Student: How does a nanobody grip a largely helical site where greasy and aromatic side chains lie among glutamates and lysines? It presumably has to cover the former without stranding the charges away from water.

The target is a bacterial YkgJ family cysteine cluster protein: MNTFPCTVCGACCKSINGIKELQNFNKNGICVHLKEDNTCAIYDTRPMICKIDEIYQKYFSQYYKKNDFYNENIKICNELQKKFKLNKKFRIKLIKEI

The starting nanobody is: DVQLVESGGGLVQPGGSLRLSCAASGFISSIKSMGWFRQAPGKEREFIGGINALTGSTYYAVSVKGRFTISRDNSKNTLYLQMNSLRPEDTAVYYCAASKWPLAVKPEWYDYWGQGTLVTVSS

Predicted complex (target, then binder):
């Protein structure tokens, strides 16, 4: 898989407390660039830490196969969605190895 | 704040095994991941493996994959490092670290550090 299968649920943008790189965007744990439709107002110019595919390439490719890294992030997304009681339609299926 | 205390270091022969422990205390609810680093004399601190506290999934540096296993006992707030098939190049001070990030592999991404425990692999 070449890109992370994000469902645009907004949960990660509501959980940015403690992320130093996002400190200037943080208003009570919620990113100021998160729009009401759960999209990012600065999507194309997001900080590196928000770009899952670039983070994989730069930092995690020696520790994970790409799909395994995506599956870890899928698990994190799904747990955040449960914490925020989001509709199950946003859940992301794990990527199977064949 | 979070305090981390490592234990279990010592002298072991090549091919031997050793289990390190890292006891966490304080405001541990803020921790999203934990990891092990090591530092041999004259070298930079090396990431050897970590655990995502939310999912329980572990990941390892290539140098230790297949030989080292990370586990966590949530009831005791303790992280373990099982080291098998030890080699002289595994000699280092081993550090436990904790991060507010769920996946962290760089020292600067870790917010809390233990004091270190020495592991010596020598005949």

Tutor: That depends on shape as well as chemistry. Every structure and effect here is a computed prediction, not a measurement. Numbering runs sequentially along each chain, without an antibody scheme, and substitutions are always in the binder. The reference is the best design so far.

Student: The first round is S57R/L103A. S57 in CDR2 hydrogen-bonds to target E72, and L103 in CDR3 rests against target F60, F69 and I76. Which binds more strongly, variant or reference?

Tutor: The reference, by prediction. The variant cannot be placed reliably. Shrinking a hydrophobic side chain or enlarging a small hydrogen-bonding one could each be responsible.

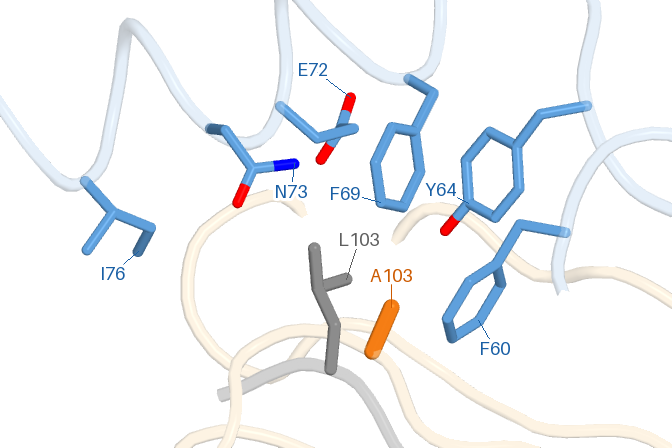
L103A near target F60, F69 and I76, with the old side chain gray, the new one orange and target residues blue. Dashes in these pictures mark polar contacts in a single prediction; the description keeps to bonds found in a majority of the models.

Student: Would W109Q hurt binding? This CDR3 tryptophan lies against target Y59 and F60.

Tutor: Yes, it's predicted to hurt, and no dependable complex emerges. The starting arrangement probably relies on that large ring meeting the target's aromatics.

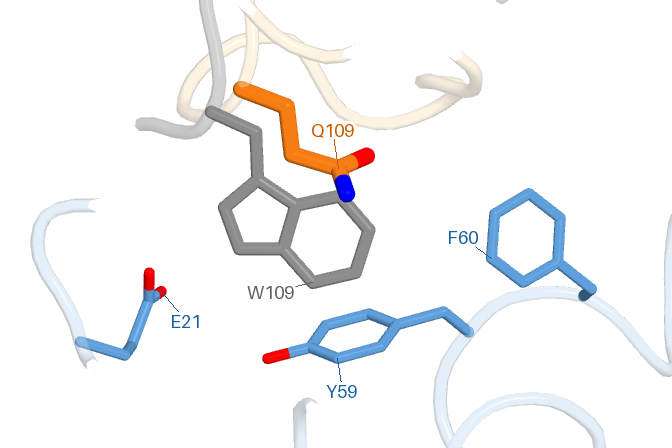
W109Q beside target E21, Y59 and F60.

Student: N52V/W109L replaces the same tryptophan, plus a CDR2 asparagine that grazes target E72 and I76. Keep it or drop it?

Tutor: Drop it; predicted binding suffers. Its placement is uncertain. Leucine may be a poor stand-in for a flat ring, though N52V could also contribute.

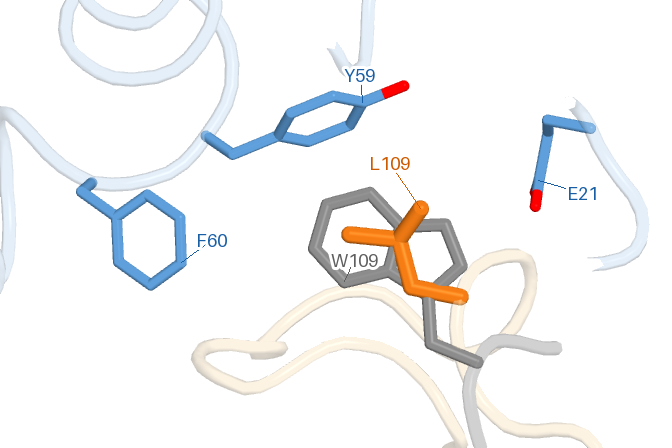
W109L beside target E21, Y59 and F60.

Student: How does K100Y/K106I rank against the reference? In CDR3, K100 brushes target G18 and K106 leans on target Y59.

Tutor: They look equivalent in the prediction, so the reference stays. Both new residues contact those same partners. The binder shifts, bringing its W109 against target I55 but breaking its S57 hydrogen bond to target E72, so gains and losses may cancel.

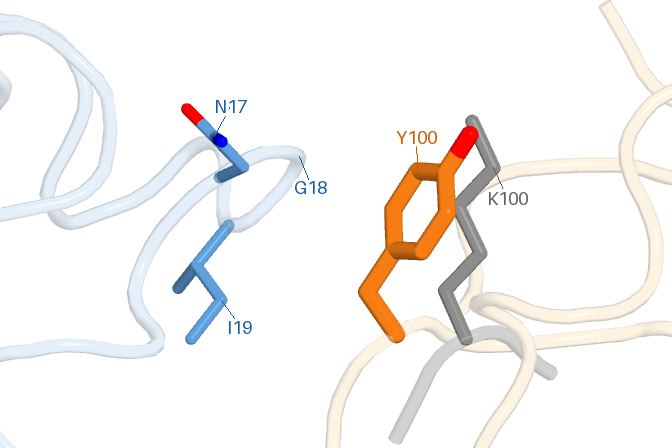
K100Y near target N17, G18 and I19.

Student: Would Y110F hurt? That CDR3 tyrosine has no consistent target contact.

Tutor: No, likely no real effect, and it isn't carried forward. Phenylalanine only skims target K20, suggesting that the missing hydroxyl matters little.

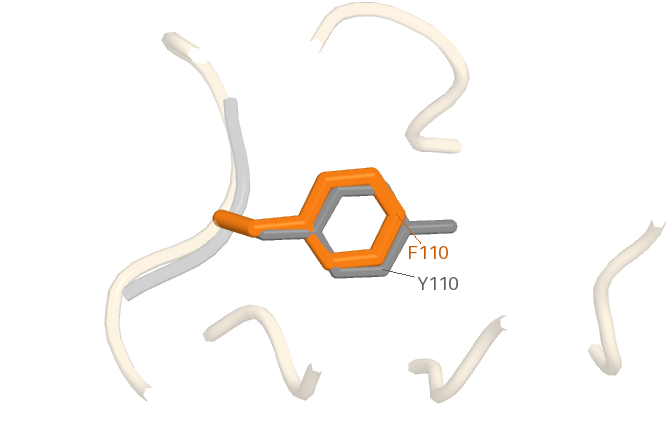
Y110F, with no target residue close enough to draw.

Student: Would you keep L54G/W109Y? L54 in CDR2 touches target I76 and E79, while W109 meets target Y59 and F60.

Tutor: Drop it; binding is expected to weaken. Without a trustworthy structure, I can only suggest that glycine loses packing and loosens the loop, or that tyrosine covers too little surface.

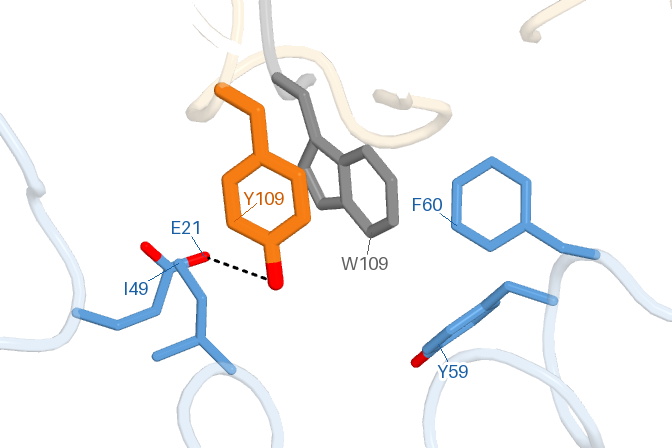
W109Y near target E21, I49, Y59 and F60.

Student: L54H/K106M changes that leucine beside target I76 and E79, and the lysine on target Y59. Which design is stronger?

Tutor: The reference is predicted to bind more strongly. The variant's position is unresolved, so contacts cannot explain the loss or separate the substitutions.

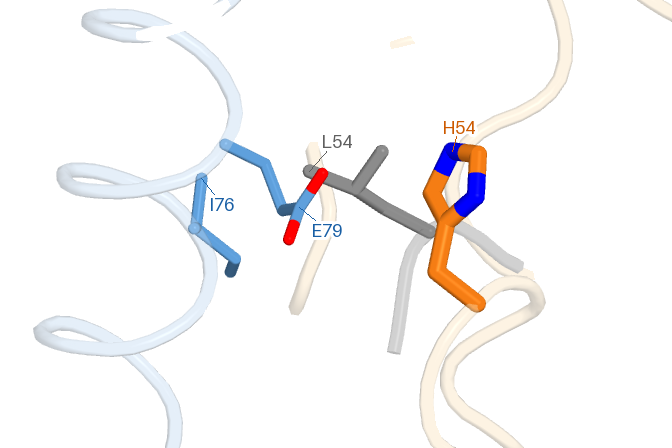
L54H beside target I76 and E79.

Student: Would K100L/K106P hurt? These are again the lysines near target G18 and Y59.

Tutor: No, it should help, and it becomes the reference. L100 settles against target G18, and P106 against target I55 and Y59. The binder moves: its own Y59 gains target F60 and Y63, while its L103 leaves target F60 and F69. Proline restricts the backbone and may shape CDR3 favorably, although this pair doesn't isolate its contribution.

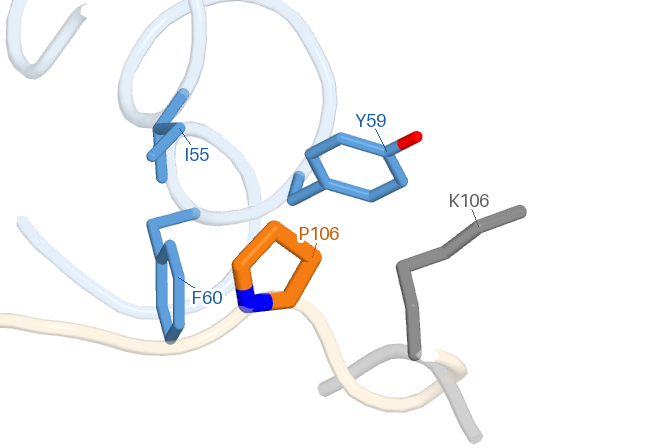
K106P near target I55, Y59 and F60, with the old binder laid onto the new pose.

Student: Keep or drop L54V? The leucine still touches target I76 and E79.

Tutor: Keep it; modelled binding improves. Valine retains both partners, binder N52 gains hydrogen bonds to the side chain and backbone of target E72, and binder W101 reaches target C50, though some packing elsewhere is lost. A shorter hydrophobic side chain may let CDR2 sit closer.

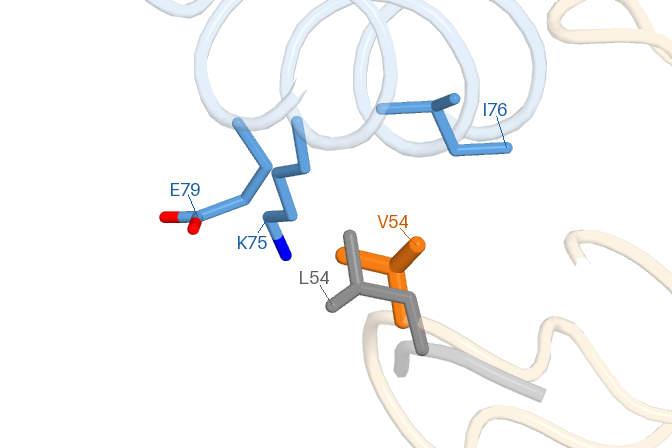
L54V beside target K75, I76 and E79.

Student: How does S57I/Y59R compare with this new reference? Binder S57 contacts target E72, and binder Y59 sits against target F60, Y63 and Y64.

Tutor: The reference is predicted to be far stronger. The new residues keep those neighbors, but binder N52 loses its bond to the target E72 backbone and its contact with target I76. Arginine may suit the aromatic patch poorly, or isoleucine may crowd CDR2.

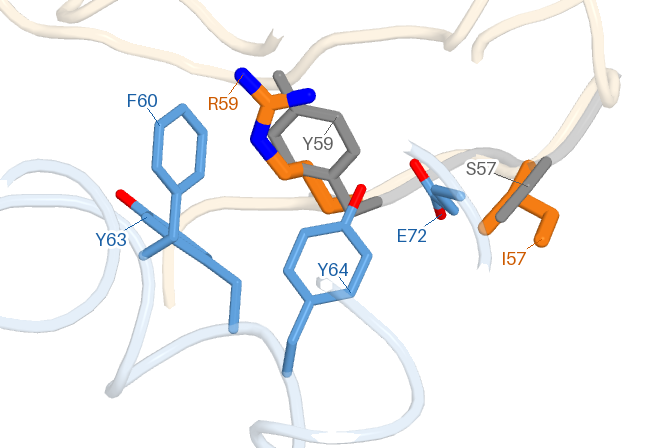
S57I/Y59R near target F60, Y63, Y64 and E72.

Student: Would L103F/P106N hurt? L103 now touches target C50 and I52, and P106 target I55 and Y59.

Tutor: Yes, it's predicted to hurt badly. F103 spreads across target I52, F60, F69, E72, N73 and I76, while N106 hardly reaches target Y59. Binder W101 and P102 lose target C50 and C12, respectively. Either substitution might unseat the loop; touching more residues need not mean fitting better.

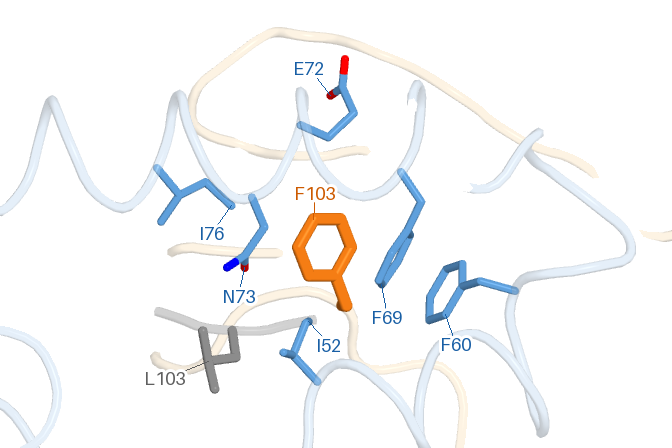
L103F near target I52, F60, F69 and I76, with the old binder laid onto the new pose.

Student: Would you keep L100G? The leucine only brushes target N17, G18 and I19.

Tutor: Drop it; computed binding suffers. Glycine retains a faint contact with target I19, and binder D111 stops resting against target K20. The leucine may support the loop, or glycine may make it too flexible.

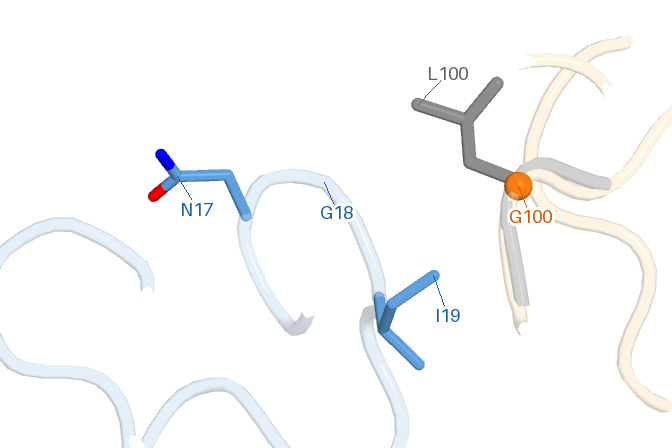
L100G near target N17, G18 and I19.

Student: How does P106N alone rank, replacing the proline against target I55 and Y59?

Tutor: The reference appears far stronger in the prediction. Asparagine keeps only target Y59, the binder shifts, and its W101 loses target C12 and I16. This isolates position 106 and suggests that proline helps seat other parts of CDR3.

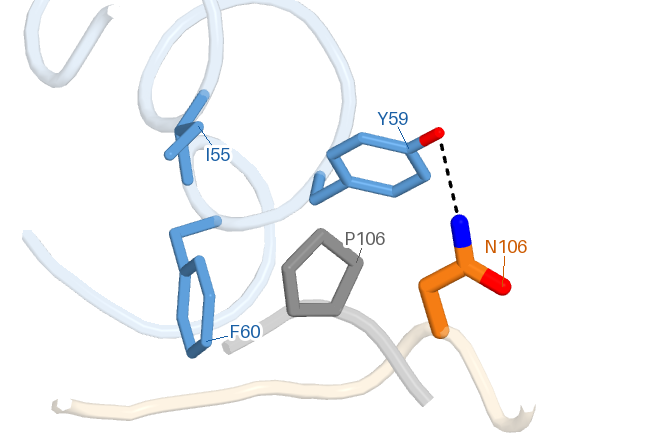
P106N beside target I55, Y59 and F60.

Student: Would L100Y/L103I hurt? L100 skims target N17, G18 and I19, and L103 contacts target C50 and I52.

Tutor: Yes, a large loss is predicted. Y100 meets target G18, and the shifted binder puts I103 against target F60, F69 and E72. Binder N52 and V54 both lose target I76. That displacement may be the cost, but neither substitution can be blamed alone.

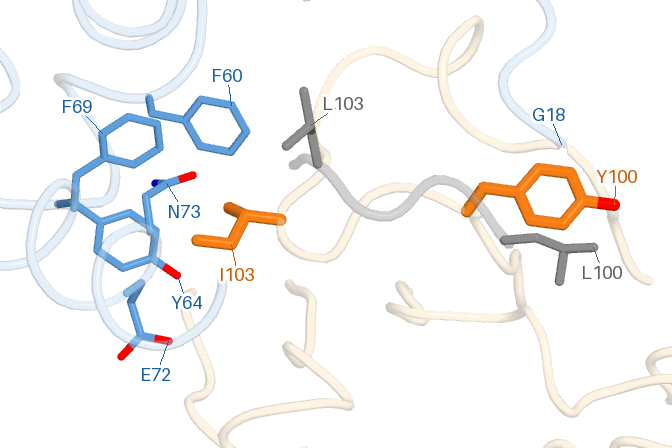
L100Y/L103I near target G18, F60, F69 and E72, with the old binder laid onto the new pose.

Student: Keep or drop W109Q on the present reference? W109 now hydrogen-bonds to target E21 and lies against target M48 and I49.

Tutor: Keep it; predicted binding improves. Glutamine lightly touches target E21 and M48. Binder P102 gains target S15 and binder L103 gains target I76, yet binder N52 loses its hydrogen bonds to target E72, so contacts don't clearly explain the gain. The same substitution hurts the starting design, probably because there the tryptophan serves the aromatic patch it has since left.

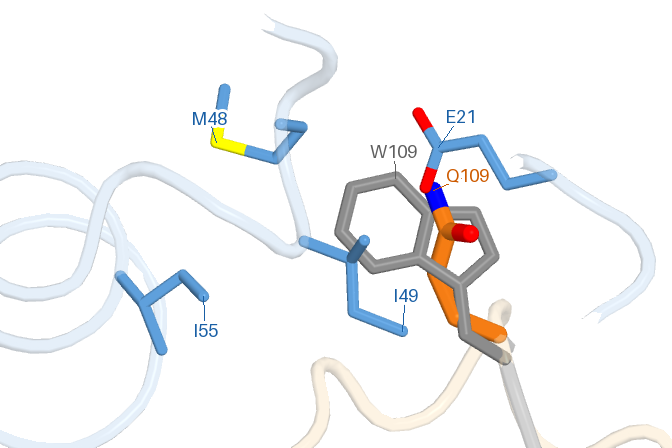
W109Q near target E21, M48, I49 and I55.

Student: Which is stronger, I28T/L103I or that updated reference? I28 in CDR1 has no lasting target contact, while L103 now touches target I76 and C77.

Tutor: The variant is predicted stronger and becomes the reference. I103 fits against target C50 and I52, binder N52 regains its bonds to target E72, and binder K32 meets target I76. T28 makes no stable contact, so isoleucine's shape is the more tempting explanation, but it isn't isolated. Alongside Y100 and W109, that same isoleucine lands elsewhere.

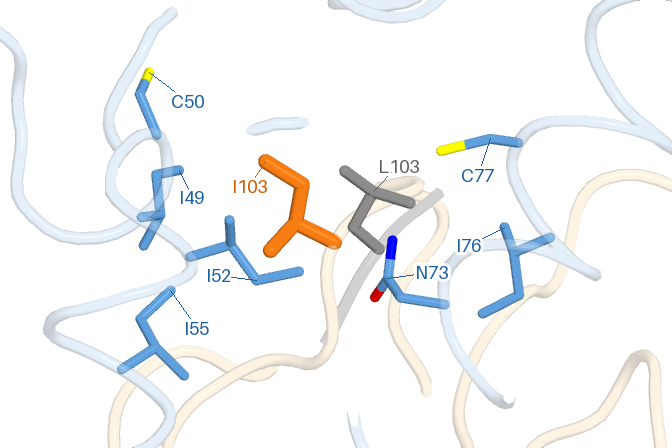
L103I among target C50, I52, I76 and C77.

Student: Would A104H/D111N hurt? In CDR3, A104 touches target F60 and F69, and its backbone hydrogen-bonds to target N73. D111 contacts target I19 and K20, bonding to the latter's backbone.

Tutor: Yes, it's expected to hurt greatly. Histidine keeps alanine's contacts, but N111 only grazes target G18 through E21. Binder P106 loses target I55, and binder Q109 loses a hydrogen bond to target E21. Extra bulk may displace the loop, or neutral asparagine may accept the backbone hydrogen bond less well than aspartate.

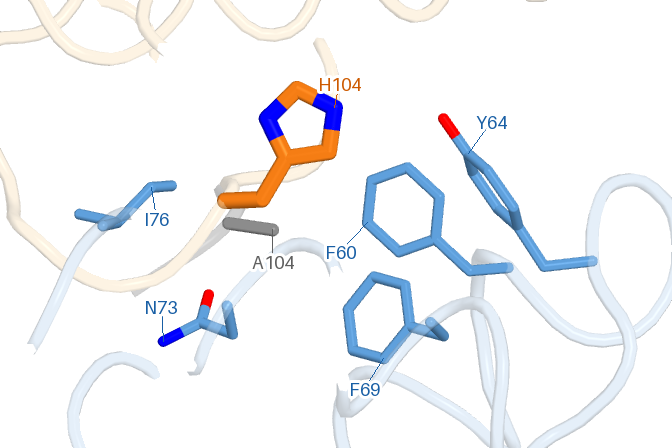
A104H near target F60, F69 and N73.

Student: Would you keep K32V/T58Y? K32 in CDR1 touches target I76 but sits near the like charge of target K83. T58 in CDR2 just reaches target Y64.

Tutor: Drop it; predicted binding suffers severely. Neither new residue holds a target contact. Binder S57 loses its hydrogen bond to target Y64, and binder P102 its backbone bond to target N73. Lysine's reach may outweigh the repulsion, or tyrosine may disturb CDR2.

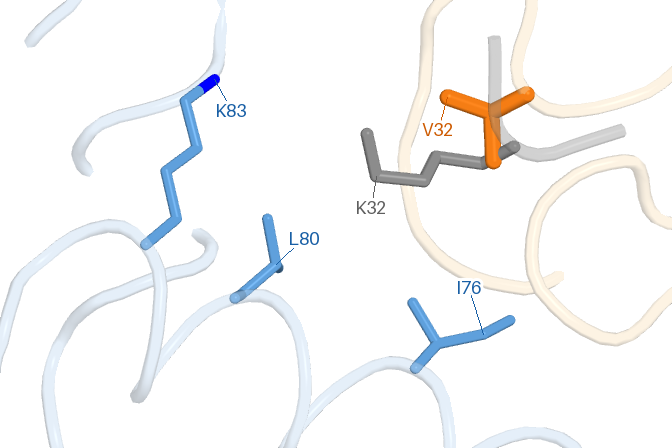
K32V near target I76, L80 and K83.

Student: How does P106L rank? The proline still rests on target I55 and Y59.

Tutor: The reference is far stronger by prediction, and the variant has no reliable placement. With both asparagine and leucine faring badly, proline's compact ring and constrained backbone probably matter more than greasiness alone.

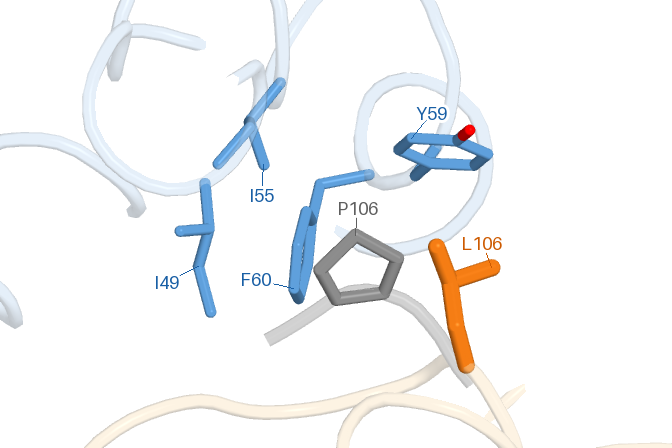
P106L near target I49, I55, Y59 and F60.

Student: Which design is best overall?

Tutor: The one carrying I28T/L54V/K100L/L103I/K106P/W109Q. It is predicted to bind far better than the start, with a confidently modelled interface.

Its sequence is: DVQLVESGGGLVQPGGSLRLSCAASGFTSSIKSMGWFRQAPGKEREFIGGINAVTGSTYYAVSVKGRFTISRDNSKNTLYLQMNSLRPEDTAVYYCAASLWPIAVPPEQYDYWGQGTLVTVSS

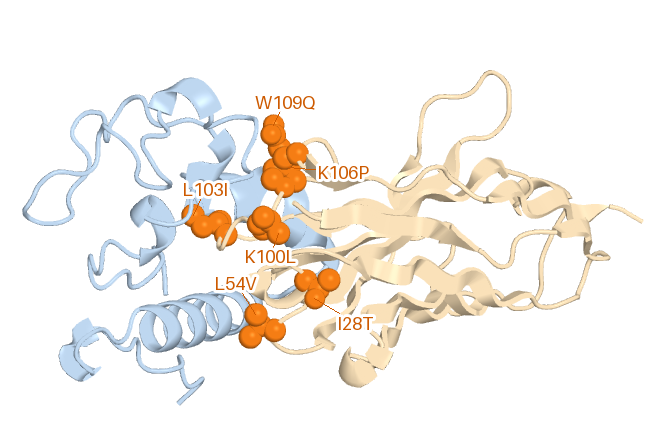
The final complex, with the target pale blue, the binder pale orange and side chains that differ from the start as orange spheres.

Student: So what does this target want from a binder?

Tutor: The predictions favor a shaped, hydrophobic CDR3. Binder W101 lies among target C12, I16, I19, L22 and I49, and binder I103 meets target C50 and I52. The binder's small A104 fits against target F60 and F69, and its P102 and A104 backbones hydrogen-bond to target N73. Proline at 106, against target I55 and Y59, has the clearest support; the case for W101 and P102 rests on modelled contacts alone.

Around that core, they favor a compact valine at 54 against target I76, and an aromatic at binder 59 against target F60, Y63 and Y64. Polar partners serve the charged residues: binder N52 and T55 for target E72, binder D111 for the target K20 backbone and, once CDR3 has moved, binder Q109 for target E21.

They disfavor replacing P106, putting glycine at 100, or removing W109 while it still covers target aromatics. Bulkier residues at binder 57, 58, 103 or 104, and loss of K32 or D111, also look risky, though that evidence comes from paired substitutions.